Biochemist: An isoleucine on one helix of the target, a bacterial GNAT family acetyltransferase, sits right beneath our minibinder.

The target is: MRLLKYDEIDEKAYEDYICEWEASGELIVPGNAKRRSENFLKQVAIWEIQATDVAGMVEQGFVTHTVYFLEDEEKLVGAIDLRHELNDRLLENGGHIGYGVRPTERGKGYATKMLAMMLSLVNEMGYEKVLITCDDDNLGSARTIENNGGVLEDKPVFEGVLTRRYWINL

The starting binder is: QKISPAELARILDFISSWSPPEQLEFLLYLLANMSPDDPAYEKIKRRLIRVLAEMDAEDGDADAAAD

Structure prediction before any mutation:
Amino acid sequence: MRLLKYDEIDEKAYEDYICEWEASGELIVPGNAKRRSENFLKQVAIWEIQATDVAGMVEQGFVTHTVYFLEDEEKLVGAIDLRHELNDRLLENGGHIGYGVRPTERGKGYATKMLAMMLSLVNEMGYEKVLITCDDDNLGSARTIENNGGVLEDKPVFEGVLTRRYWINL
Amino acid sequence: QKISPAELARILDFISSWSPPEQLEFLLYLLANMSPDDPAYEKIKRRLIRVLAEMDAEDGDADAAAD
């Protein structure tokens, strides 16, 4: 089981992964895992720009972010997006990390393991703490965050939805 | 080879009426076929990021994890 950066994944594995999400009709989570080009090299180029062009991203109200994929036995089972910093919007909702498990692989503990692997990675990068948010009624996400040492800070309402804001100290 | 500032302005104006996905594909094509040292590279990349932002706004993204 490996956590792979967007430029380390296999094209056919990504296509299998993203086609399942698209066929499900569900909102793709994290949003940064979405397919924006039918050409895989162009898709990788988009991810590279989003991960590296600080000035361009900030100009549009974003921060740079890096998407990773969880591979288990050559199959992508989930994705996790690291936002490199918090702007005002991410501090309120979204946080440093957004993640999701492909629809057919849920209920197998992949979310908890994927988050643990990301936390190890960002600790090595020198992060001291990370913010993760979820809807209050998303009990699976809340459990995943708490199982990884999340400490609930508060439950603000964001755009009409009650939200949990968790901090994880590294 | 290199795109003059006047040529770049005409190109970017010409595609401005295209759908965001069409603009994105064309801008990616331009970046793949030029040197990162070309003065036009950064301007094309800036336009590409703006197009991505427009596409994201239309999608209404949420960051909640699925379990």

What holds them together?

Structural biologist: That isoleucine, I49, and the target's nearby I46 meet nonpolar side chains from the binder's second and third helices. Salt bridges surround them, and the binder's tail reaches toward the target's strands. All structures and binding effects here are computed, not measured.

Biochemist: Take the start as the baseline. What if the binder changes R to K at position 50, D to W at 61 and A to L at 65?

Structural biologist: Predicted binding is essentially unchanged. K50 still rests against target Q60. In the tail, W61 trades a salt bridge with target K34 for contact with G31 and N32, while L65 adds contact with target G98 and S141. Gains and losses may cancel.

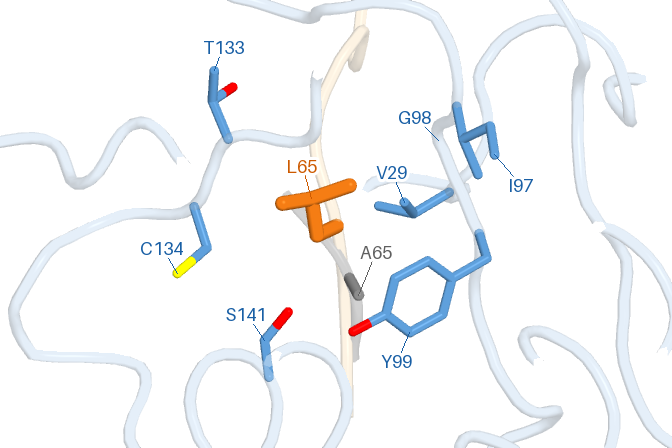
A to L at position 65 near target G98, Y99 and S141, with the old side chain gray, the new one orange and target residues blue. Here and below, any dashes link polar atoms that lie close in one sampled model; the text counts only contacts that most of the models share.

Biochemist: And L to M at position 28, with I to L at 49?

Structural biologist: The pair is predicted to impair binding. M28, on helix 2, still meets target K42 and I46. On helix 3, binder I49 spans target I49, D53, G56, M57 and Q60, but leucine misses M57 and Q60, suggesting that branching matters here.

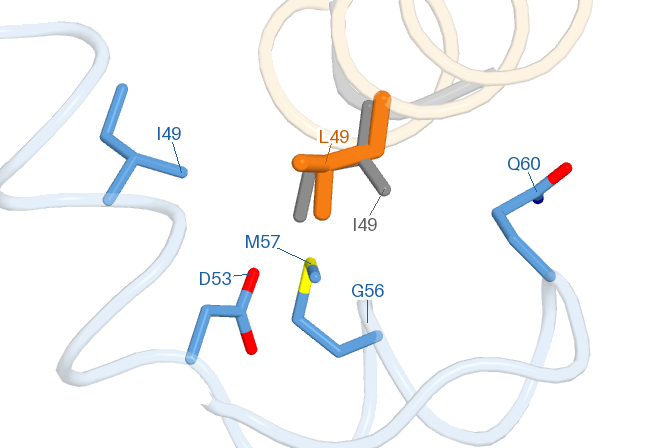
I to L at position 49, with target I49, D53, G56, M57 and Q60.

Biochemist: What about E to R at position 25, L to Y at 48 and D to N at 61?

Structural biologist: Predicted binding is sharply reduced, with no reliable placement of the binder. In the baseline, E25 pairs with target K42 and S37, L48 touches target I49, and D61 pairs with target K34. Arginine could repel K42 and tyrosine could crowd the interface, but neither is tested alone.

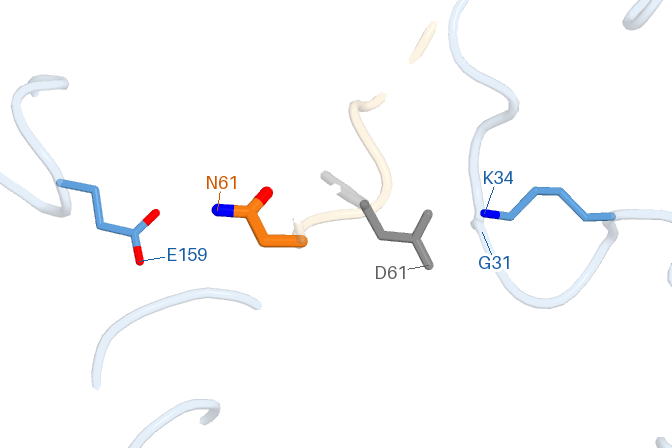
D to N at position 61 near target G31 and K34, with the variant overlaid on the baseline pose.

Biochemist: How about I to Q at position 49, A to Y at 62 and A to V at 65?

Structural biologist: This design is predicted to diminish binding. Q49 hydrogen-bonds to target D53 but gives up most of the isoleucine's packing, probably a poor trade. Y62 settles against target L27, while V65 loses alanine's contact with target Y99 and backbone bond to N138.

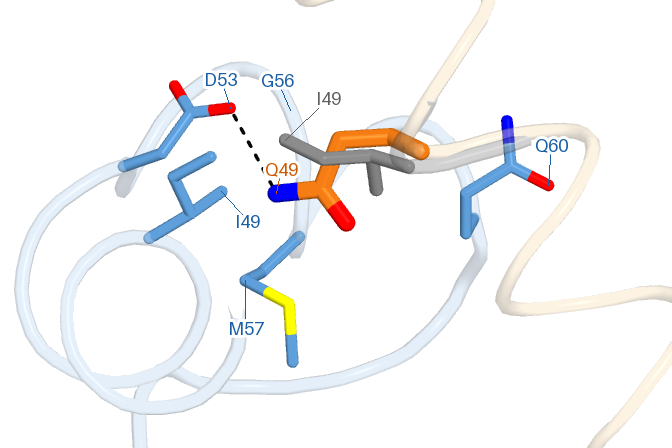
I to Q at position 49, with target I49, D53, G56, M57 and Q60.

Biochemist: Suppose we change D to E at position 59 and A to E at 66?

Structural biologist: Predicted binding stays about level. The longer acid at the end of helix 3 keeps the salt bridges to target K34 and R36, and E66, like alanine, only grazes the target.

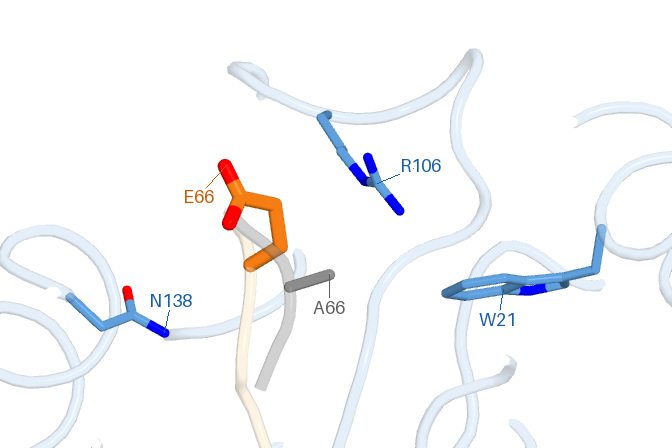
A to E at position 66, with target W21, R106 and N138.

Biochemist: And Y to F at position 29, with L to D at 52?

Structural biologist: Together they are predicted to impair binding severely. F29 loses an already faint contact with target K42. L52 lies against target I46 and Q50; aspartate bonds to R36 and Q50 but leaves I46, and binder M55 and D59 lose R36. The new polar bonds apparently cannot replace that packing.

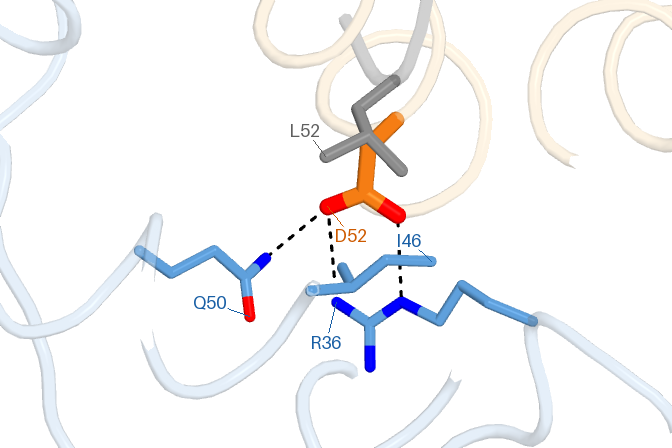
L to D at position 52, with target R36, I46 and Q50.

Biochemist: What about Y to W at position 29 and D to H at 63?

Structural biologist: Predicted binding hardly moves. W29 still just brushes target K42. H63 exchanges salt bridges with target R83 and R89 for a hydrogen bond to N93, so those bridges seem replaceable.

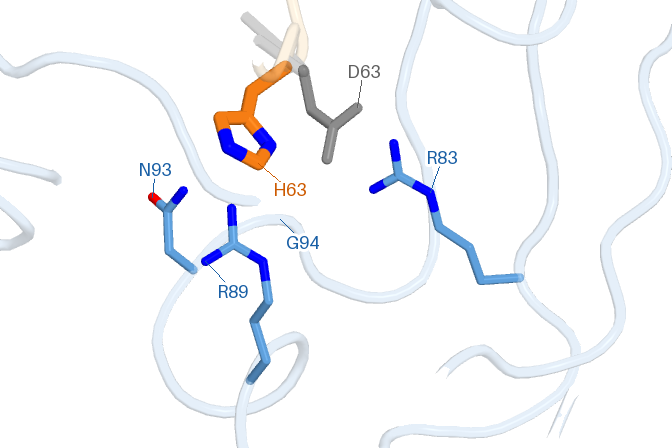
D to H at position 63, with target R83, R89, N93 and G94.

Biochemist: Then L to Y at position 48, D to S at 63 and A to V at 64?

Structural biologist: Predicted binding is greatly reduced, and the binder's position becomes uncertain. Serine removes D63's charge, and A64 has little contact to lose. Both designs carrying Y48 fare this way, hinting that the ring fits poorly against target I49, though other changes accompany it each time.

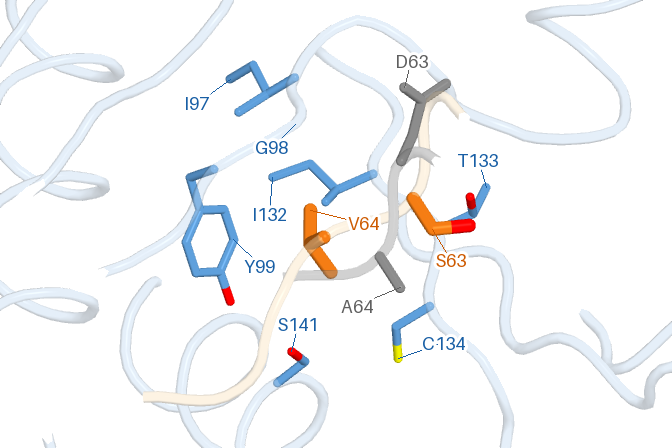
D to S at position 63 and A to V at 64, with target I97, G98, Y99 and T133.

Biochemist: How about Y to E at position 29, A to Q at 64 and D to Q at 67?

Structural biologist: These are predicted to improve binding, and they enter the baseline. E29 forms a salt bridge with target K42, which the aromatic rings only skim at best. Q64 reaches further than alanine, hydrogen-bonding to target N93 and the D135 backbone. Q67 stays loosely engaged, but binder A66 gains a backbone bond to target Y99. The credit cannot be divided.

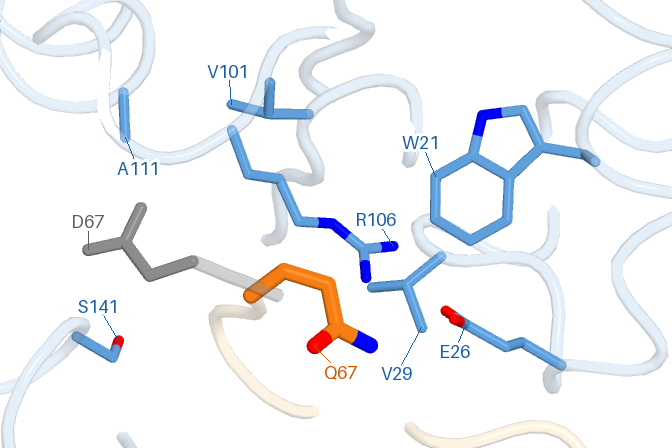
D to Q at position 67, with target V29, V101, R106 and A111.

Biochemist: What of L to E at position 28, L to V at 48 and L to Q at 52?

Structural biologist: They are predicted to diminish binding drastically, leaving no trustworthy complex. These leucines cover target I46 and I49, so making them polar or smaller probably dismantles the hydrophobic core of the interface.

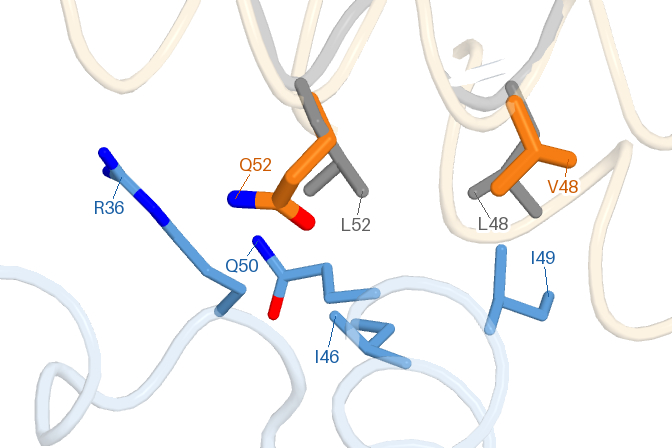
L to Q at position 52 and L to V at 48 near target I46, I49 and Q50, with the variant overlaid on the baseline pose.

Biochemist: And E to H at position 42, with D to T at 63?

Structural biologist: Predicted binding is reduced. Histidine removes a like charge near target D53 but finds no lasting partner. T63 loses aspartate's backbone bond to target R83, and binder Q64 and A66 lose theirs to N93 and Y99. A loosened tail may outweigh any relief of repulsion.

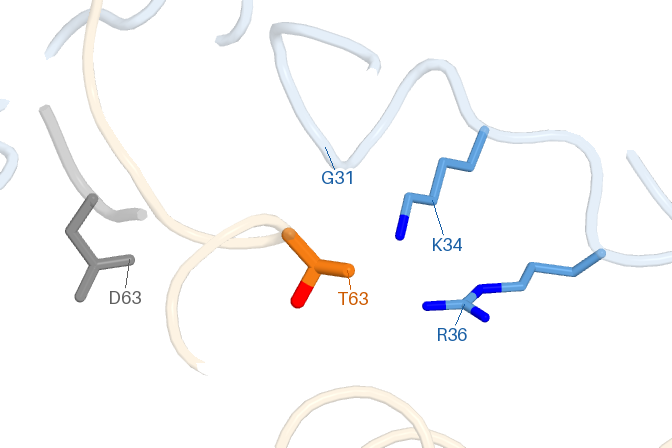
D to T at position 63 near target G31, K34 and R36, with the baseline binder overlaid on the new pose.

Biochemist: What about L to I at position 31, I to N at 49 and A to D at 65?

Structural biologist: The set is predicted to impair binding heavily. I31 loses a marginal contact with target I49. N49, like glutamine, bonds to target D53 but abandons I49 and Q60. D65 slips off target Y99, and neighboring tail bonds disappear. Lost packing is a plausible cause in both places.

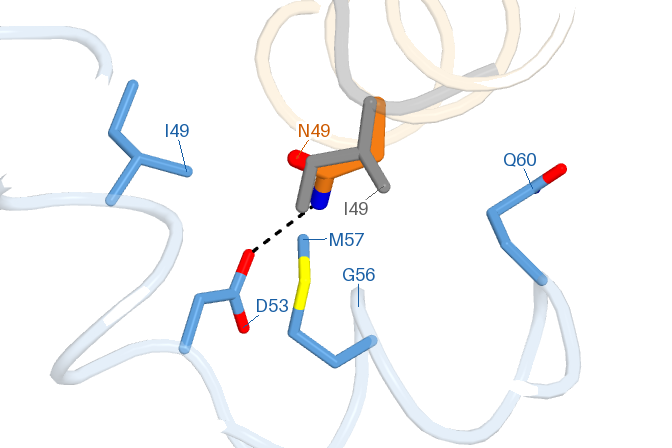
I to N at position 49, with target I49, D53, G56, M57 and Q60.

Biochemist: Suppose D to E at position 59 comes with D to M at 63?

Structural biologist: That is predicted to boost binding, and both join the baseline. The binder repositions, with E59 still bridging target K34 and R36. M63 swaps the backbone bond to target R83 for nonpolar contact with F62 and H65. Q64 leaves target N93 to touch F62 and hydrogen-bond to V63 and H65. Since E59 appears in an earlier neutral design, methionine is the likelier driver, though it is not isolated.

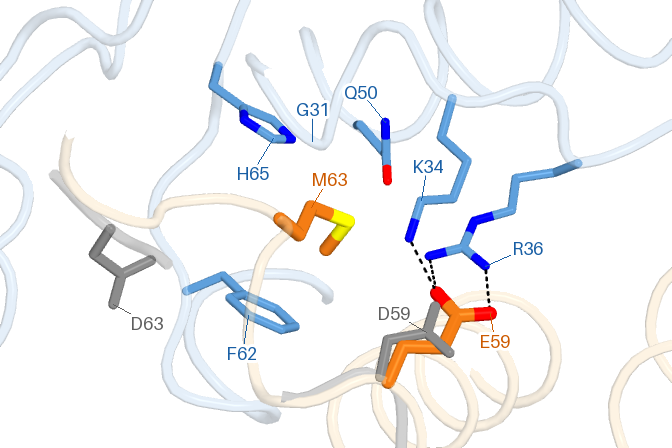
D to M at position 63 and D to E at 59 near target K34, R36, F62 and H65, with the previous binder overlaid on the new pose.

Biochemist: And L to V at position 52, A to S at 53 and A to Q at 65?

Structural biologist: Predicted binding is reduced. The shorter V52 scarcely reaches target I46 and Q50, and S53 keeps F62 but loses Q60. Q65 hydrogen-bonds to the target backbone at I97, Y99 and T133, yet the binder moves and M63 leaves target F62 and H65. The new bonds apparently do not repay the lost packing.

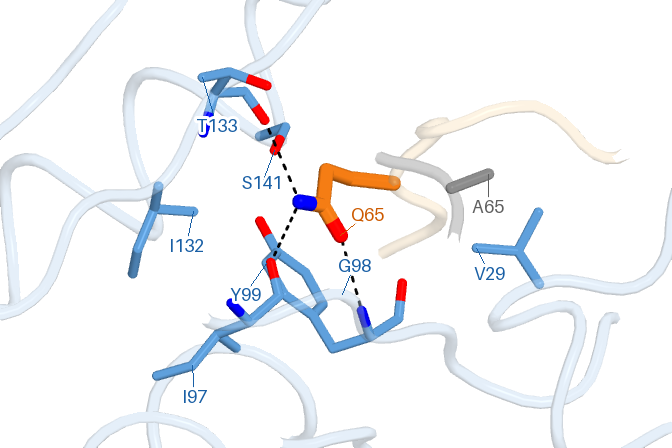
A to Q at position 65 near target I97, Y99 and T133, with the baseline binder overlaid on the new pose.

Biochemist: What do R to K at position 50 and A to L at 65 do on this baseline?

Structural biologist: Here they are predicted to diminish binding. K50 keeps target Q60, but L65 loses alanine's backbone bond to target R83, and binder Q67 comes away from G98 and Y99. Both changes appear in an earlier neutral design, so the rearranged tail may be less tolerant of bulk.

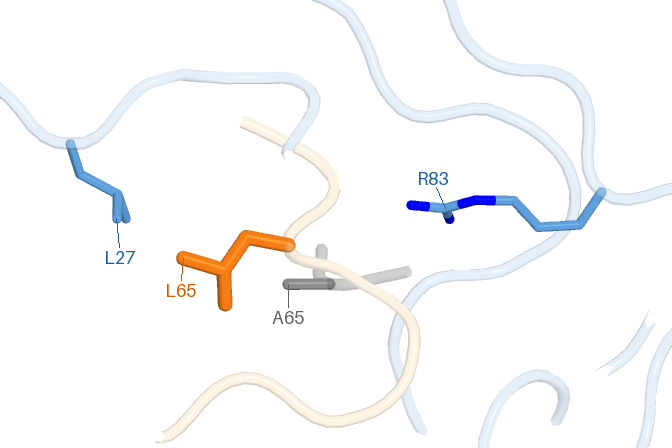
A to L at position 65, with target L27 and R83.

Biochemist: How about A to E at position 6, R to K at 50 and Q to N at 64?

Structural biologist: This combination is predicted to impair binding. Position 6, on helix 1, stays clear of the target, and K50 keeps target Q60. N64 loses glutamine's bonds to target V63, H65 and R83, and binder Q67 loses G98 and Y99. The shorter amide probably cannot reach its partners.

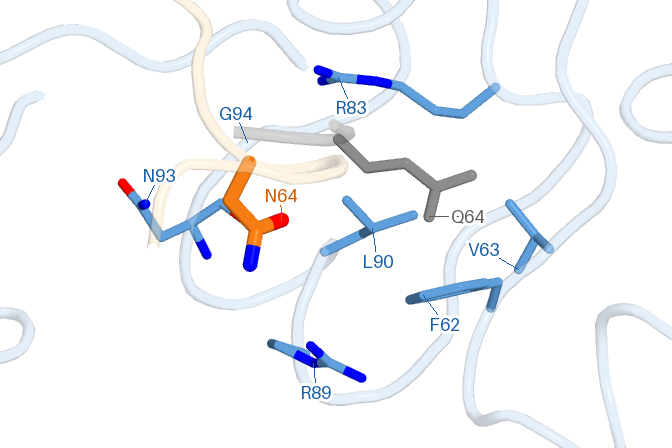
Q to N at position 64, with target F62, V63, R83 and L90.

Biochemist: Which design comes out best overall?

Structural biologist: The one carrying E29, E59, M63, Q64 and Q67. Its predicted binding is improved over the start, and its modelled interface is confident.

Its sequence is: QKISPAELARILDFISSWSPPEQLEFLLELLANMSPDDPAYEKIKRRLIRVLAEMDAEEGDAMQAAQ

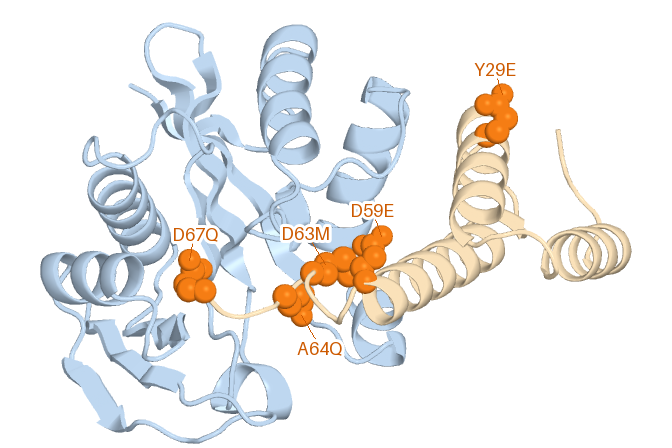
The final complex, with the target pale blue, the binder pale orange and side chains that differ from the start as orange spheres.

Biochemist: So what does this target want from a binder?

Structural biologist: The predictions favor a hydrophobic core: binder leucines at 24, 28, 48 and 52 over target I46 and I49, and isoleucine at 49 reaching target M57 and Q60. Around it, they favor acids at 25 and 29 for target K42 and at 59 for K34 and R36, with binder K45 and R46 facing target D53 and E59. In the tail, they favor methionine at 63 against target F62 and H65, glutamines at 64 and 67 bonding along the strands, and alanine at 65.

With the caveat that every change comes in a group, they argue against polar or shortened core residues, tyrosine at 48, a positive charge at 25, and buying hydrogen bonds at the cost of nonpolar packing.